# Reworking a nanobody against a predicted ATPase from Bordetella, design by design

The target is a predicted ATPase from Bordetella, possibly just one domain of it. The binder is a nanobody of 114 residues, and both chains are numbered sequentially from their first residue.

Target sequence: MSARDEFRKALILLDHGKLGCGEDTLKKAIDMAKQESDPVSLVQALVCLGDLFCETGRPAKARPLLAEALDEQQSCEAQYDDLLAEEFGRARQLCGEQGWAVR

Starting design: QVQLQESGGGLVQAGGSLRLSCAASGSVSSISSMGWYRQAPGKQREFVAISILSYTEYAGSVKGRFTISRDNAKNTVYLQMNSLEPEDTAVYYCNVSQEGTEYWGQGTQVTVSA

The predicted pose of the binder on its target:
């Protein structure tokens, strides 16, 4: 099972209201994306999990995840800017709503 | 219980734009999925776009032309439709899914004339 498959499993769990299972599955997808060197799945899972933490009243847990996702933007080729534009935009929006500085 | 109110449909010439809105009321979670489906005459309802947390996805036929967005403070999801083509003619339905339950709007007609 790939990181991409695990991320999609998390979305299904979240869509069905299984927030705890969805959260755990996102954490697994992050670990798998790092092992596979898959930056697309990594950024998607980081921002999704960060968004979940913000929306469920746990913003302190979101901060390192959103920071890591935006650090990936700094490291990636320009093609990922277009592919992940919505994820990077959402990460910056969430940080802005919390008053966190964004690099 | 979630109630959905769609708006923004209408008649537009090919190449034009429309913006659909769907306001959700009742017990709506900020982590619900919100999306759009459409049904053309004589066809099955098809997926158009979905938004859940930071993730968005589009049907291949609309990618690059349509943009989904949401405003969680207003419990509203939007569909910006650009470069409309006659084959986009359909009834567009808002969908909200939360806690294993799906809610559907009444639909709003979009008609694109040549």
């Amino acid at each position: 099972m790939s990181a991409r498959d695990e991320f999609r499993k998390a979305l299904i769990l979240l869509d069905h209201g299984k927030l705890g299972c969805g959260e755990d599955t996102l954490k697994k997808a992050i670990d798998m994306a790092k092992q596979e060197s898959d930056p697309v799945s990594l950024v998607q899972a980081l921002v999704c999990l960060g968004d979940l933490f913000c929306e469920t009243g746990r913003p302190a847990k979101a901060r390192p995840l959103l920071a890591e996702a935006l650090d990936e933007q700094q490291s990636c080729e320009a093609q990922y800017d277009d592919l992940l534009a919505e994820e990077f935009g959402r990460a910056r929006q969430l940080c802005g709503e919390q008053g966190w500085a964004v690099r | 219980q979630v109630q959905l109110q769609e708006s923004g449909g209408g008649l537009v010439q090919a190449g034009g734009s429309l913006r659909l809105s769907c306001a959700a009321s009742g017990s709506v979670s900020s982590i619900s999925s919100m999306g759009w489906y459409r049904q053309a005459p004589g066809k099955q309802r098809e997926f158009v776009a979905i938004s859940i947390l930071s993730y968005t996805e589009y049907a291949g036929s609309v990618k690059g032309r349509f943009t989904i967005s949401r405003d969680n403070a207003k419990n509203t999801v939007y569909l910006q439709m650009n470069s409309l083509e006659p084959e986009d003619t359909a009834v567009y339905y808002c969908n909200v899914s939360q806690e294993g339950t799906e809610y559907w709007g009444q639909g709003t007609q979009v008609t694109v004339s040549a």

The structures and outcomes here are computed, not measured, so real binding could turn out differently.

The starting design sits mostly on target helices and uses all three of its loops. In CDR1, binder Ser30 hydrogen-bonds to target Glu55, Ile31 rests on target Leu19, Glu55 and Thr56, and Ser33 hydrogen-bonds to target Asp15. In CDR2, Leu53 lies against target Cys48, Asp51 and Leu52. Next to it, Ser54 touches target Val47 and Arg90, its side chain bonds to the backbone of Cys48, and its own backbone bonds to Asp51. Tyr55 covers target Phe7 and Leu11 and hydrogen-bonds to Arg8, Thr56 bonds to target Glu86, and Glu57 forms a salt bridge with target Arg8. In CDR3, the Ser97 side chain reaches the backbone of target Asp15.

Each design below changes the template, meaning the best design so far.

## 1. Ser54Ile

Ser54Ile in the binder: likely a poorer binder than the template, which stays in place. Ser54 is the CDR2 residue that bonds to target Cys48 and Asp51 while touching Val47 and Arg90. With isoleucine there, the model doesn't settle on a pose it trusts, so the new contacts can't be read. A plausible reason is size: isoleucine is bulkier than serine, and its side chain can't hydrogen-bond either.

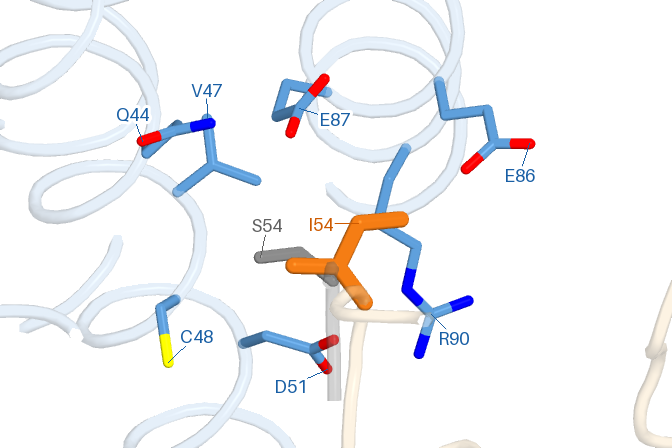
Ser54Ile in close-up, with the old side chain gray, the new one orange and target residues including Val47, Cys48, Asp51 and Arg90 blue. Here and below, any dashes link polar atoms that lie close in one sampled model; the discussion ignores those that don't recur across predictions.

## 2. Ser54Asp

Predicted affinity class for Ser54Asp: compromised. The template is unchanged. This substitution at the same CDR2 position keeps a polar side chain, yet the predicted complex is again too uncertain to interpret. Aspartate can hydrogen-bond, so losing that ability can't be the whole story. Like isoleucine, though, it is larger than serine, which hints that there is little spare room here.

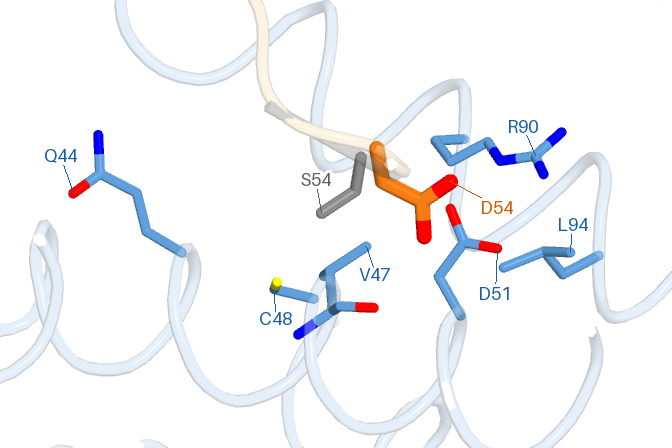
Ser54Asp laid onto the earlier design's pose, near target Val47, Cys48, Asp51 and Arg90.

## 3. Glu99Leu

The interface with the target after Glu99Leu is plausibly as stable as before, and the template is kept. Glu99 is in CDR3, where it makes only light contact with target His16 and Gly17. Leucine touches the same two residues just as lightly. Swapping a charged side chain for a greasy one probably matters little because neither is doing much at this spot.

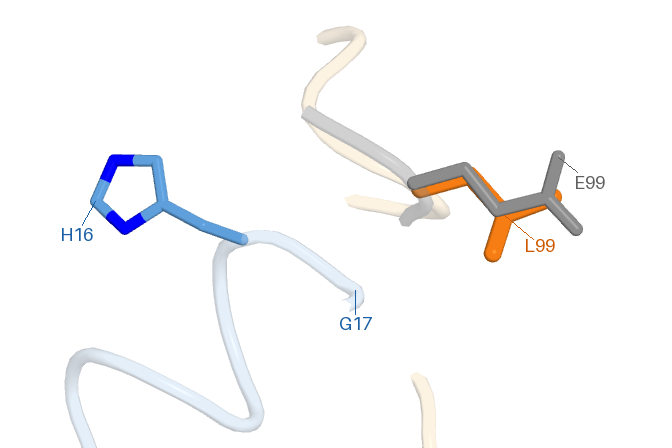
Glu99Leu beside target His16 and Gly17.

## 4. Ser33Arg + Tyr55Lys + Glu57Asp + Tyr58Asn

Against the target, the Ser33Arg + Tyr55Lys + Glu57Asp + Tyr58Asn variant is predicted to perform worse than the template, so none of it is carried forward. In the template, Ser33 bonds to target Asp15, Tyr55 and Glu57 both engage target Arg8, and Tyr58 only grazes target Glu86. The model gives no dependable view of what replaces these contacts. One possible problem is Tyr55Lys, which puts a positive charge where the tyrosine met positively charged Arg8. With four substitutions at once, the blame can't be assigned.

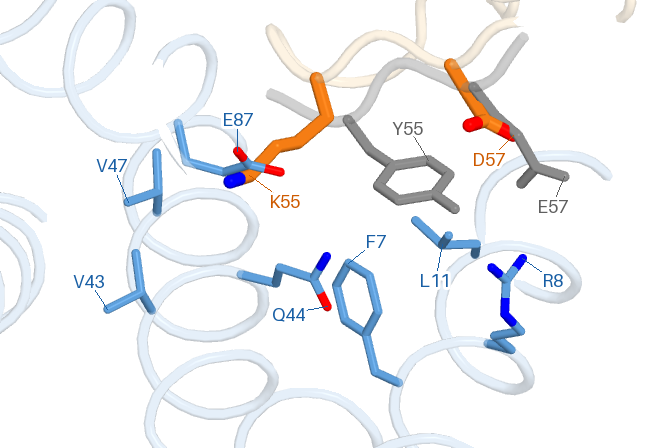
Tyr55Lys and Glu57Asp laid onto the earlier design's pose, near target Phe7, Arg8, Leu11 and Glu87.

## 5. Tyr55Leu

According to the prediction, Tyr55Leu makes the binder worse at holding the target, and the template stands. Tyr55 covers target Phe7 and Leu11 and hydrogen-bonds to Arg8. Leucine could still offer a hydrophobic surface, but no reliable placement emerges. The likely cost is that leucine has neither the aromatic ring nor the hydroxyl group.

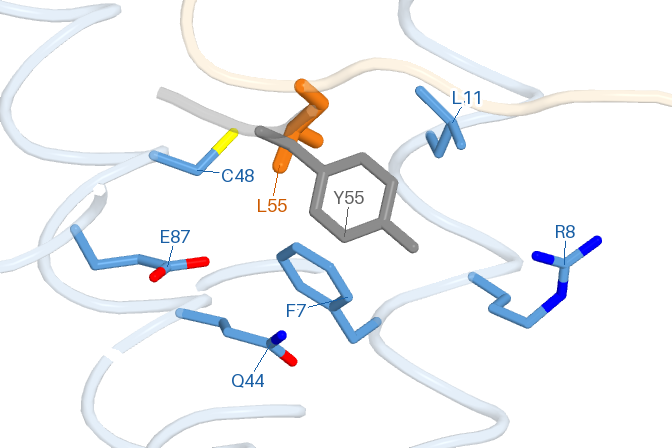
Tyr55Leu among target Phe7, Arg8, Leu11 and Gln44.

## 6. Ile52Gly

Ile52Gly in the binder: likely a poorer binder than the template, which remains the reference. Ile52 opens the CDR2 contact stretch and only lightly meets target Leu11, Leu14 and Asp15. After the change, the modelled pose can't be relied on. Glycine has no side chain to fill the space, and it also makes the backbone more flexible, so the loss may exceed what those light contacts suggest.

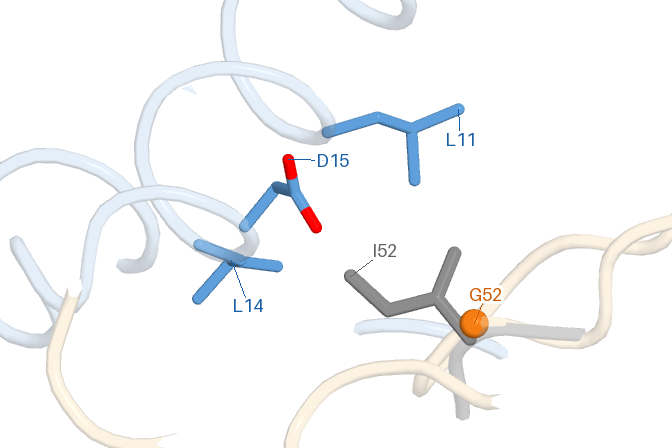
Ile52Gly laid onto the earlier design's pose, near target Leu11, Leu14 and Asp15.

## 7. Ser54Trp + Tyr55Trp + Glu57Gln + Glu99His

Predicted affinity class for Ser54Trp + Tyr55Trp + Glu57Gln + Glu99His: compromised. The template is retained. Three of these substitutions hit CDR2 residues with clear jobs: Ser54 at target Cys48 and Asp51, and Tyr55 and Glu57 at target Arg8. Glu99 is only a light CDR3 contact. The model is unsure how this version would sit. Tryptophan is far larger than serine, so crowding at position 54 is a fair suspicion, though the design doesn't isolate it.

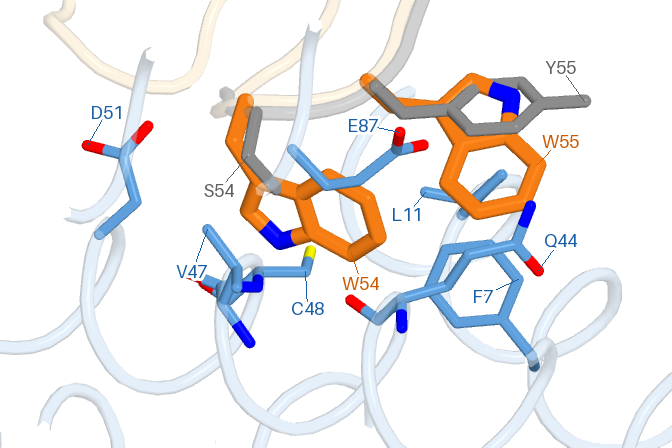
Ser54Trp and Tyr55Trp laid onto the earlier design's pose, near target Phe7, Leu11, Val47 and Asp51.

## 8. Ile31Met

The interface with the target after Ile31Met is plausibly less stable, and the template holds. Ile31 is the CDR1 residue resting on target Leu19, Glu55 and Thr56. Methionine is also hydrophobic, but it is longer and more flexible, and the model can't place it with confidence. The contacts don't explain why so mild a change should hurt.

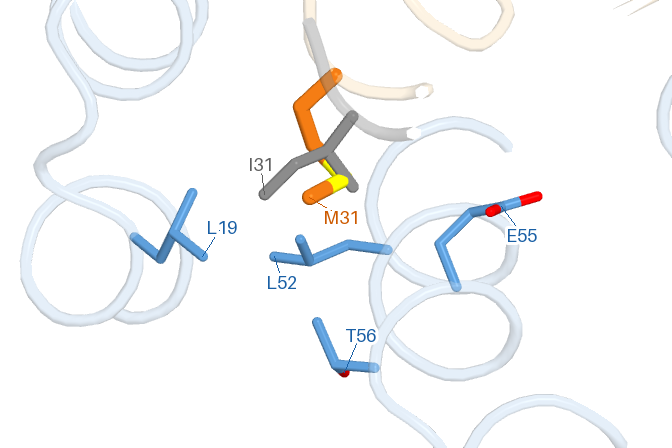
Ile31Met near target Leu19, Leu52, Glu55 and Thr56.

## 9. Ser33Arg

Against the target, the Ser33Arg variant is predicted to perform better than the template, and it becomes the new template. In CDR1, Ser33 made a hydrogen bond to target Asp15. Arg33 makes a salt bridge with that same aspartate, while the bond from Ser97 to the Asp15 backbone disappears. Pairing a positive side chain with a negative one is the likely benefit, and this time the substitution stands alone.

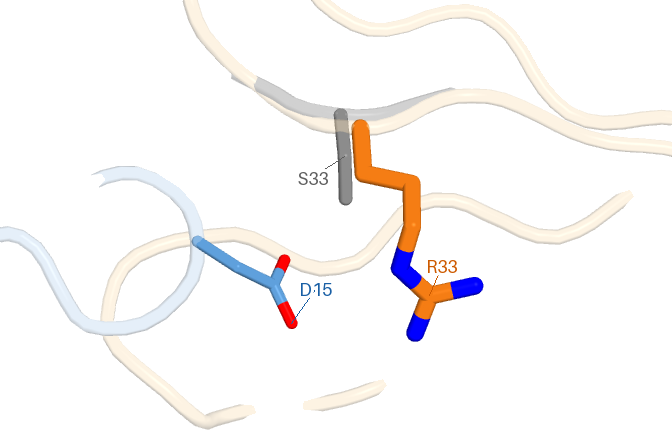
Ser33Arg facing target Asp15.

## 10. Gly100Phe

According to the prediction, Gly100Phe makes the binder far worse at holding the target, so the Ser33Arg design stays as template. Gly100 is in CDR3, brushing target Asp15 and His16. With phenylalanine there, the complex can't be modelled convincingly. The probable issue is bulk, since a large ring replaces a residue with no side chain at all.

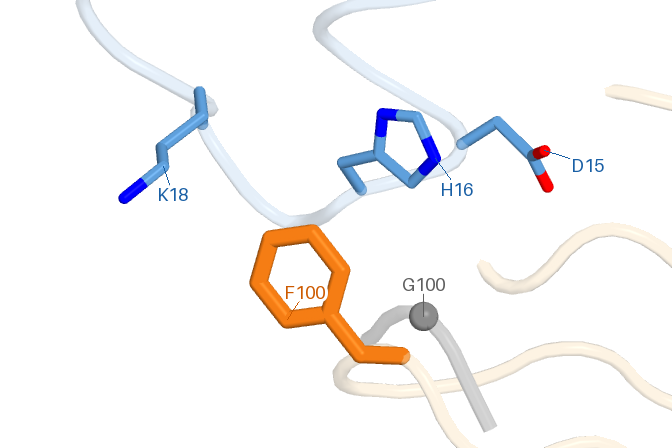
Gly100Phe near target Asp15, His16 and Lys18.

## 11. Ser97Val

Ser97Val in the binder: likely a far better binder than the template, which it replaces. In the Ser33Arg design, the CDR3 residue Ser97 hydrogen-bonds to target Asp15. Val97 gives up that bond and lies against the same aspartate instead. Nearby, the backbone of Gly100 gains a hydrogen bond with the backbone of Asp15, while Ile52 loses its contact there. The added backbone bond may help, but the contacts don't fully account for so large a predicted gain.

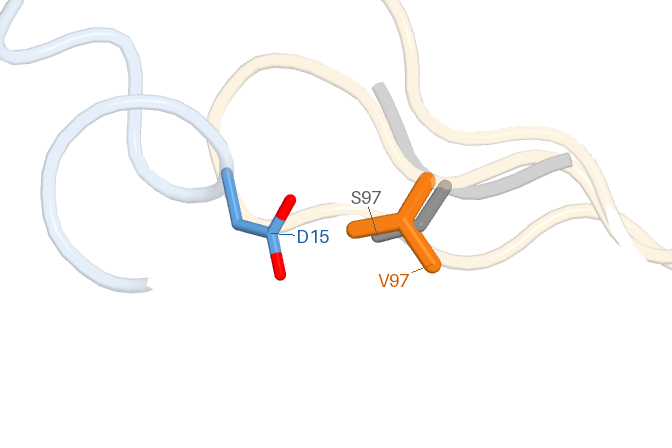
Ser97Val beside target Asp15.

## 12. Ile31Pro + Tyr58Arg + Val97Met + Gly100Leu

Predicted affinity class for Ile31Pro + Tyr58Arg + Val97Met + Gly100Leu: compromised. The template, now carrying Ser33Arg and Ser97Val, is kept. There is a gain, as Arg58 forms a salt bridge with target Glu86. Against that, Pro31 keeps only a slight touch on Glu55, where Ile31 also covered Leu19 and Leu52. Met97 shifts from Asp15 to His16, and Leu100 leans on Gly17 and Lys18 without the backbone bond to Asp15. The lost contacts may outweigh the new charge pair, but the four effects can't be separated.

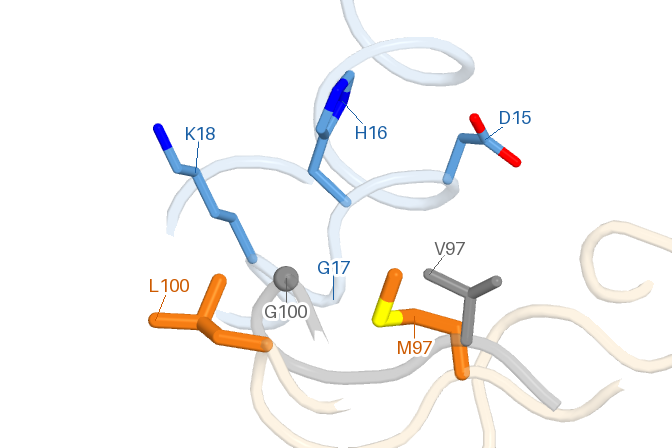
Val97Met and Gly100Leu, with the old binder laid onto the new pose, near target Asp15, His16, Gly17 and Lys18.

## 13. Ser30Phe + Leu53Phe + Thr56Tyr + Tyr58His

The interface with the target after Ser30Phe + Leu53Phe + Thr56Tyr + Tyr58His is plausibly far less stable, and the template is untouched. Phe53 actually spreads over more of the target, including Leu14, Leu19 and Glu55. But Phe30 loses the hydrogen bond to Glu55, Tyr56 loses the one to Glu86, and in CDR3 both the Val97 contact and the Gly100 backbone bond at Asp15 vanish. His58 touches Glu86 as lightly as Tyr58 did. Extra aromatic surface apparently doesn't make up for the lost polar contacts, though no single substitution can be blamed.

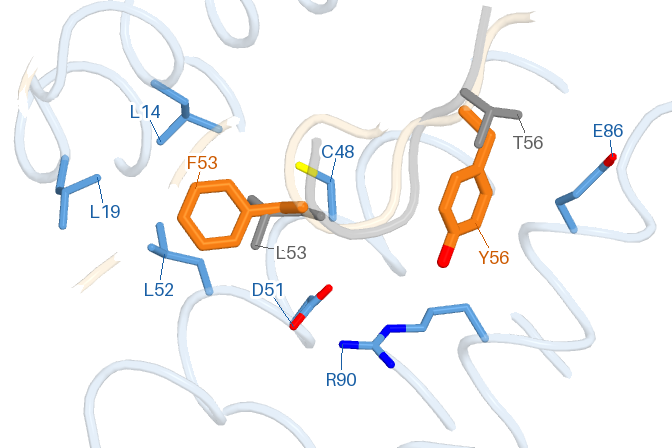
Leu53Phe and Thr56Tyr near target Leu14, Leu19, Asp51 and Glu86.

## 14. Glu99Gln

Against the target, the Glu99Gln variant is predicted to perform on par with the template, which doesn't change. In this template, CDR3 residue 99 has a backbone-to-backbone hydrogen bond with target Asp15, and it is still there with glutamine. Since that bond doesn't involve the side chain, removing the charge probably costs little.

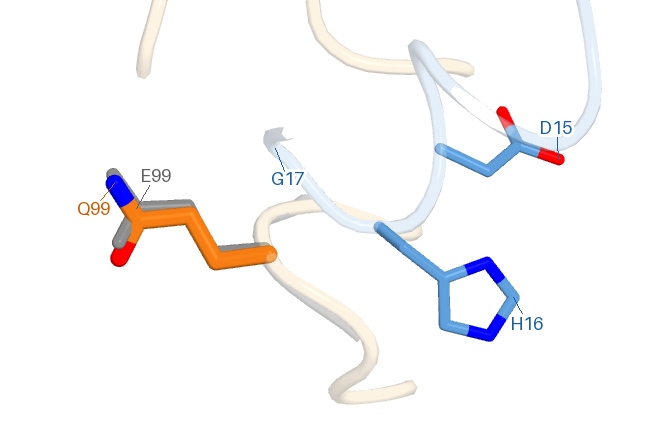
Glu99Gln near target Asp15, His16 and Gly17.

## 15. Ser54Asp

According to the prediction, Ser54Asp makes the binder far worse at holding the target, and the template survives. This is the substitution from design 2, now on the improved background. Ser54 still bonds to target Cys48 and Asp51 and touches Val47 and Arg90, and with aspartate the pose is once more untrustworthy. The larger side chain remains a reasonable suspect.

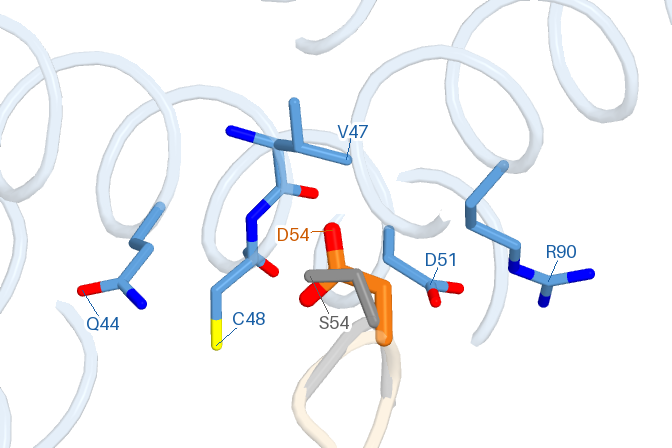
Ser54Asp laid onto the earlier design's pose, near target Val47, Cys48, Asp51 and Arg90.

## 16. Glu57Asp

Glu57Asp in the binder: likely a far poorer binder than the template, which stays. Glu57, in CDR2, holds a salt bridge with target Arg8. Asp57 has the same charge but no lasting contact with the target. Aspartate is one carbon shorter, so it probably falls short of the arginine.

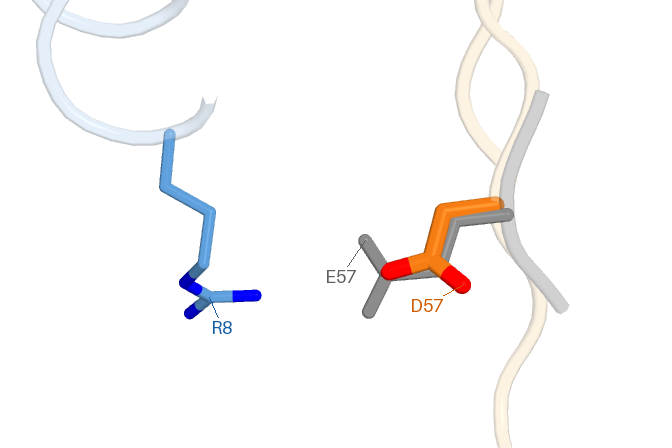
Glu57Asp near target Arg8.

## 17. Ser54Arg + Tyr55Arg + Gln98Lys + Gly100His

Predicted affinity class for Ser54Arg + Tyr55Arg + Gln98Lys + Gly100His: severely compromised. The template is again retained. Ser54 and Tyr55 carry much of the CDR2 contact, Gly100 supplies a backbone bond to target Asp15, and Gln98 barely meets that aspartate. The model has no firm answer for how the new side chains sit. Arginines at 54 and 55 would place positive charge near target Arg90 and Arg8, a likely but unisolated source of trouble.

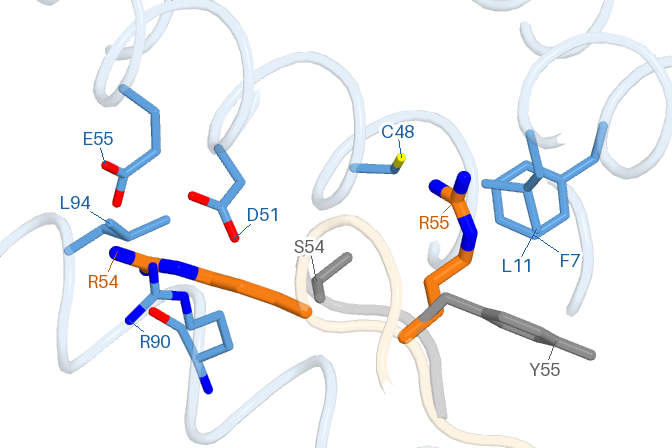
Ser54Arg and Tyr55Arg laid onto the earlier design's pose, near target Phe7, Leu11, Asp51 and Arg90.

## 18. Ser30Arg + Ile52Gln + Gln98Met + Glu99Gln

The interface with the target after Ser30Arg + Ile52Gln + Gln98Met + Glu99Gln is plausibly more stable, and all four substitutions enter the template. Ser30 had one hydrogen bond to target Glu55. Arg30 forms salt bridges with both Asp51 and Glu55, despite sitting close to the like-charged Arg90. Gln52 keeps the contact with Leu11 and adds a hydrogen bond to Asp15. Met98 still barely meets Asp15, and Gln99 keeps its backbone bond. The new charge pairs are the likeliest help, but the four arrived together.

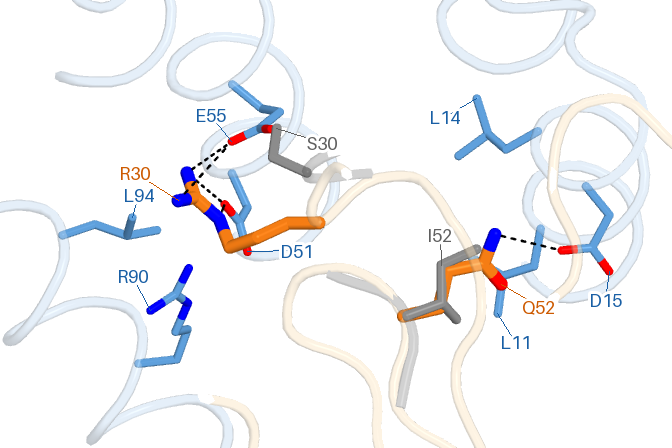
Ser30Arg and Ile52Gln near target Leu11, Asp15, Asp51, Glu55 and Arg90.

## 19. Ile31Phe + Arg33Ser + Gln52Ile + Tyr55Phe

Against the target, the Ile31Phe + Arg33Ser + Gln52Ile + Tyr55Phe variant is predicted to perform far worse than the template, which is left as it was. Phe31 loses the contact with target Leu14. Ser33 still hydrogen-bonds to Asp15 but has no salt bridge, and Ile52 drops its bond to that residue. Phe55 stays on Phe7 and Leu11 but loses the hydrogen bonds to Arg4 and Arg8. Fewer polar and charged links is the likely common thread, with the shares unknown.

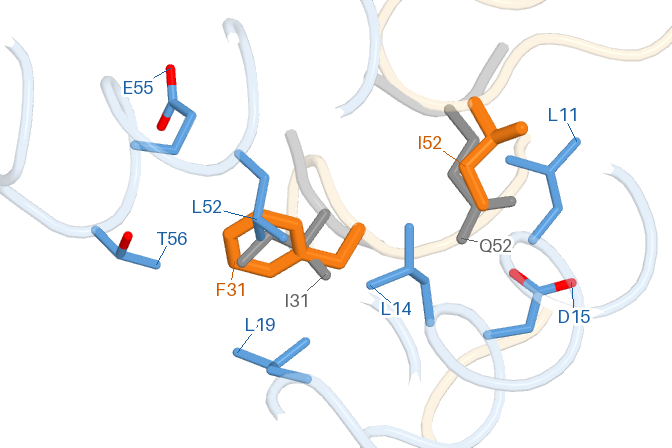
Ile31Phe and Gln52Ile near target Leu11, Asp15, Leu19, Leu52 and Glu55.

## The best design

The best design is the one from design 18. It differs from the start by Ser30Arg, Ser33Arg, Ile52Gln, Ser97Val, Gln98Met and Glu99Gln, and is predicted to bind far better than the starting design.

Final design: QVQLQESGGGLVQAGGSLRLSCAASGSVSRISRMGWYRQAPGKQREFVAISQLSYTEYAGSVKGRFTISRDNAKNTVYLQMNSLEPEDTAVYYCNVVMQGTEYWGQGTQVTVSA

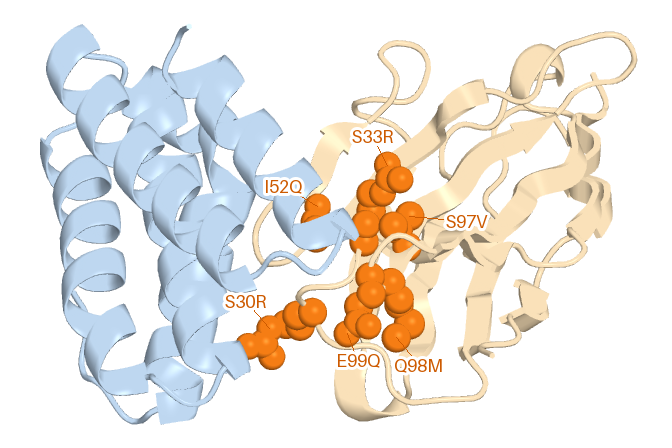
The whole final complex, with the target pale blue, the binder pale orange and the side chains that differ from the start shown as orange spheres.

## What this target wants from a binder

The predictions favor positive charge in CDR1, facing the target's acidic residues. Arginine at 33, opposite Asp15, has the clearest support because it helped alone. Arginine at 30, near Asp51 and Glu55, looks good but came with other changes. Between them, position 31 favors isoleucine: methionine alone was worse, and proline and phenylalanine appeared only in losing combinations.

CDR2 is the least forgiving stretch. Position 54 favors small, polar serine, as every larger replacement tried, alone or in company, lost. Position 55 favors tyrosine, which combines an aromatic ring with a hydrogen bond near Arg8; leucine failed alone, and lysine, arginine, tryptophan and phenylalanine failed in combinations. Position 57 favors glutamate, with the length as well as the charge to meet Arg8. At 52, glycine is best avoided, while glutamine is promising but not isolated. Leu53, Thr56 and Tyr58 are best left alone for now, since their replacements were only tried in losing groups.

In CDR3, valine at 97 has strong support on its own, and glycine at 100 should stay free of a bulky side chain. Position 99 is tolerant, accepting leucine or glutamine at no predicted cost, so it is a reasonable place to adjust other properties. The methionine at 98 remains untested by itself.

The broader lesson is to match the acidic patch with positive charge, keep positive charge away from Arg8, and not to assume that more contact surface means a better binder.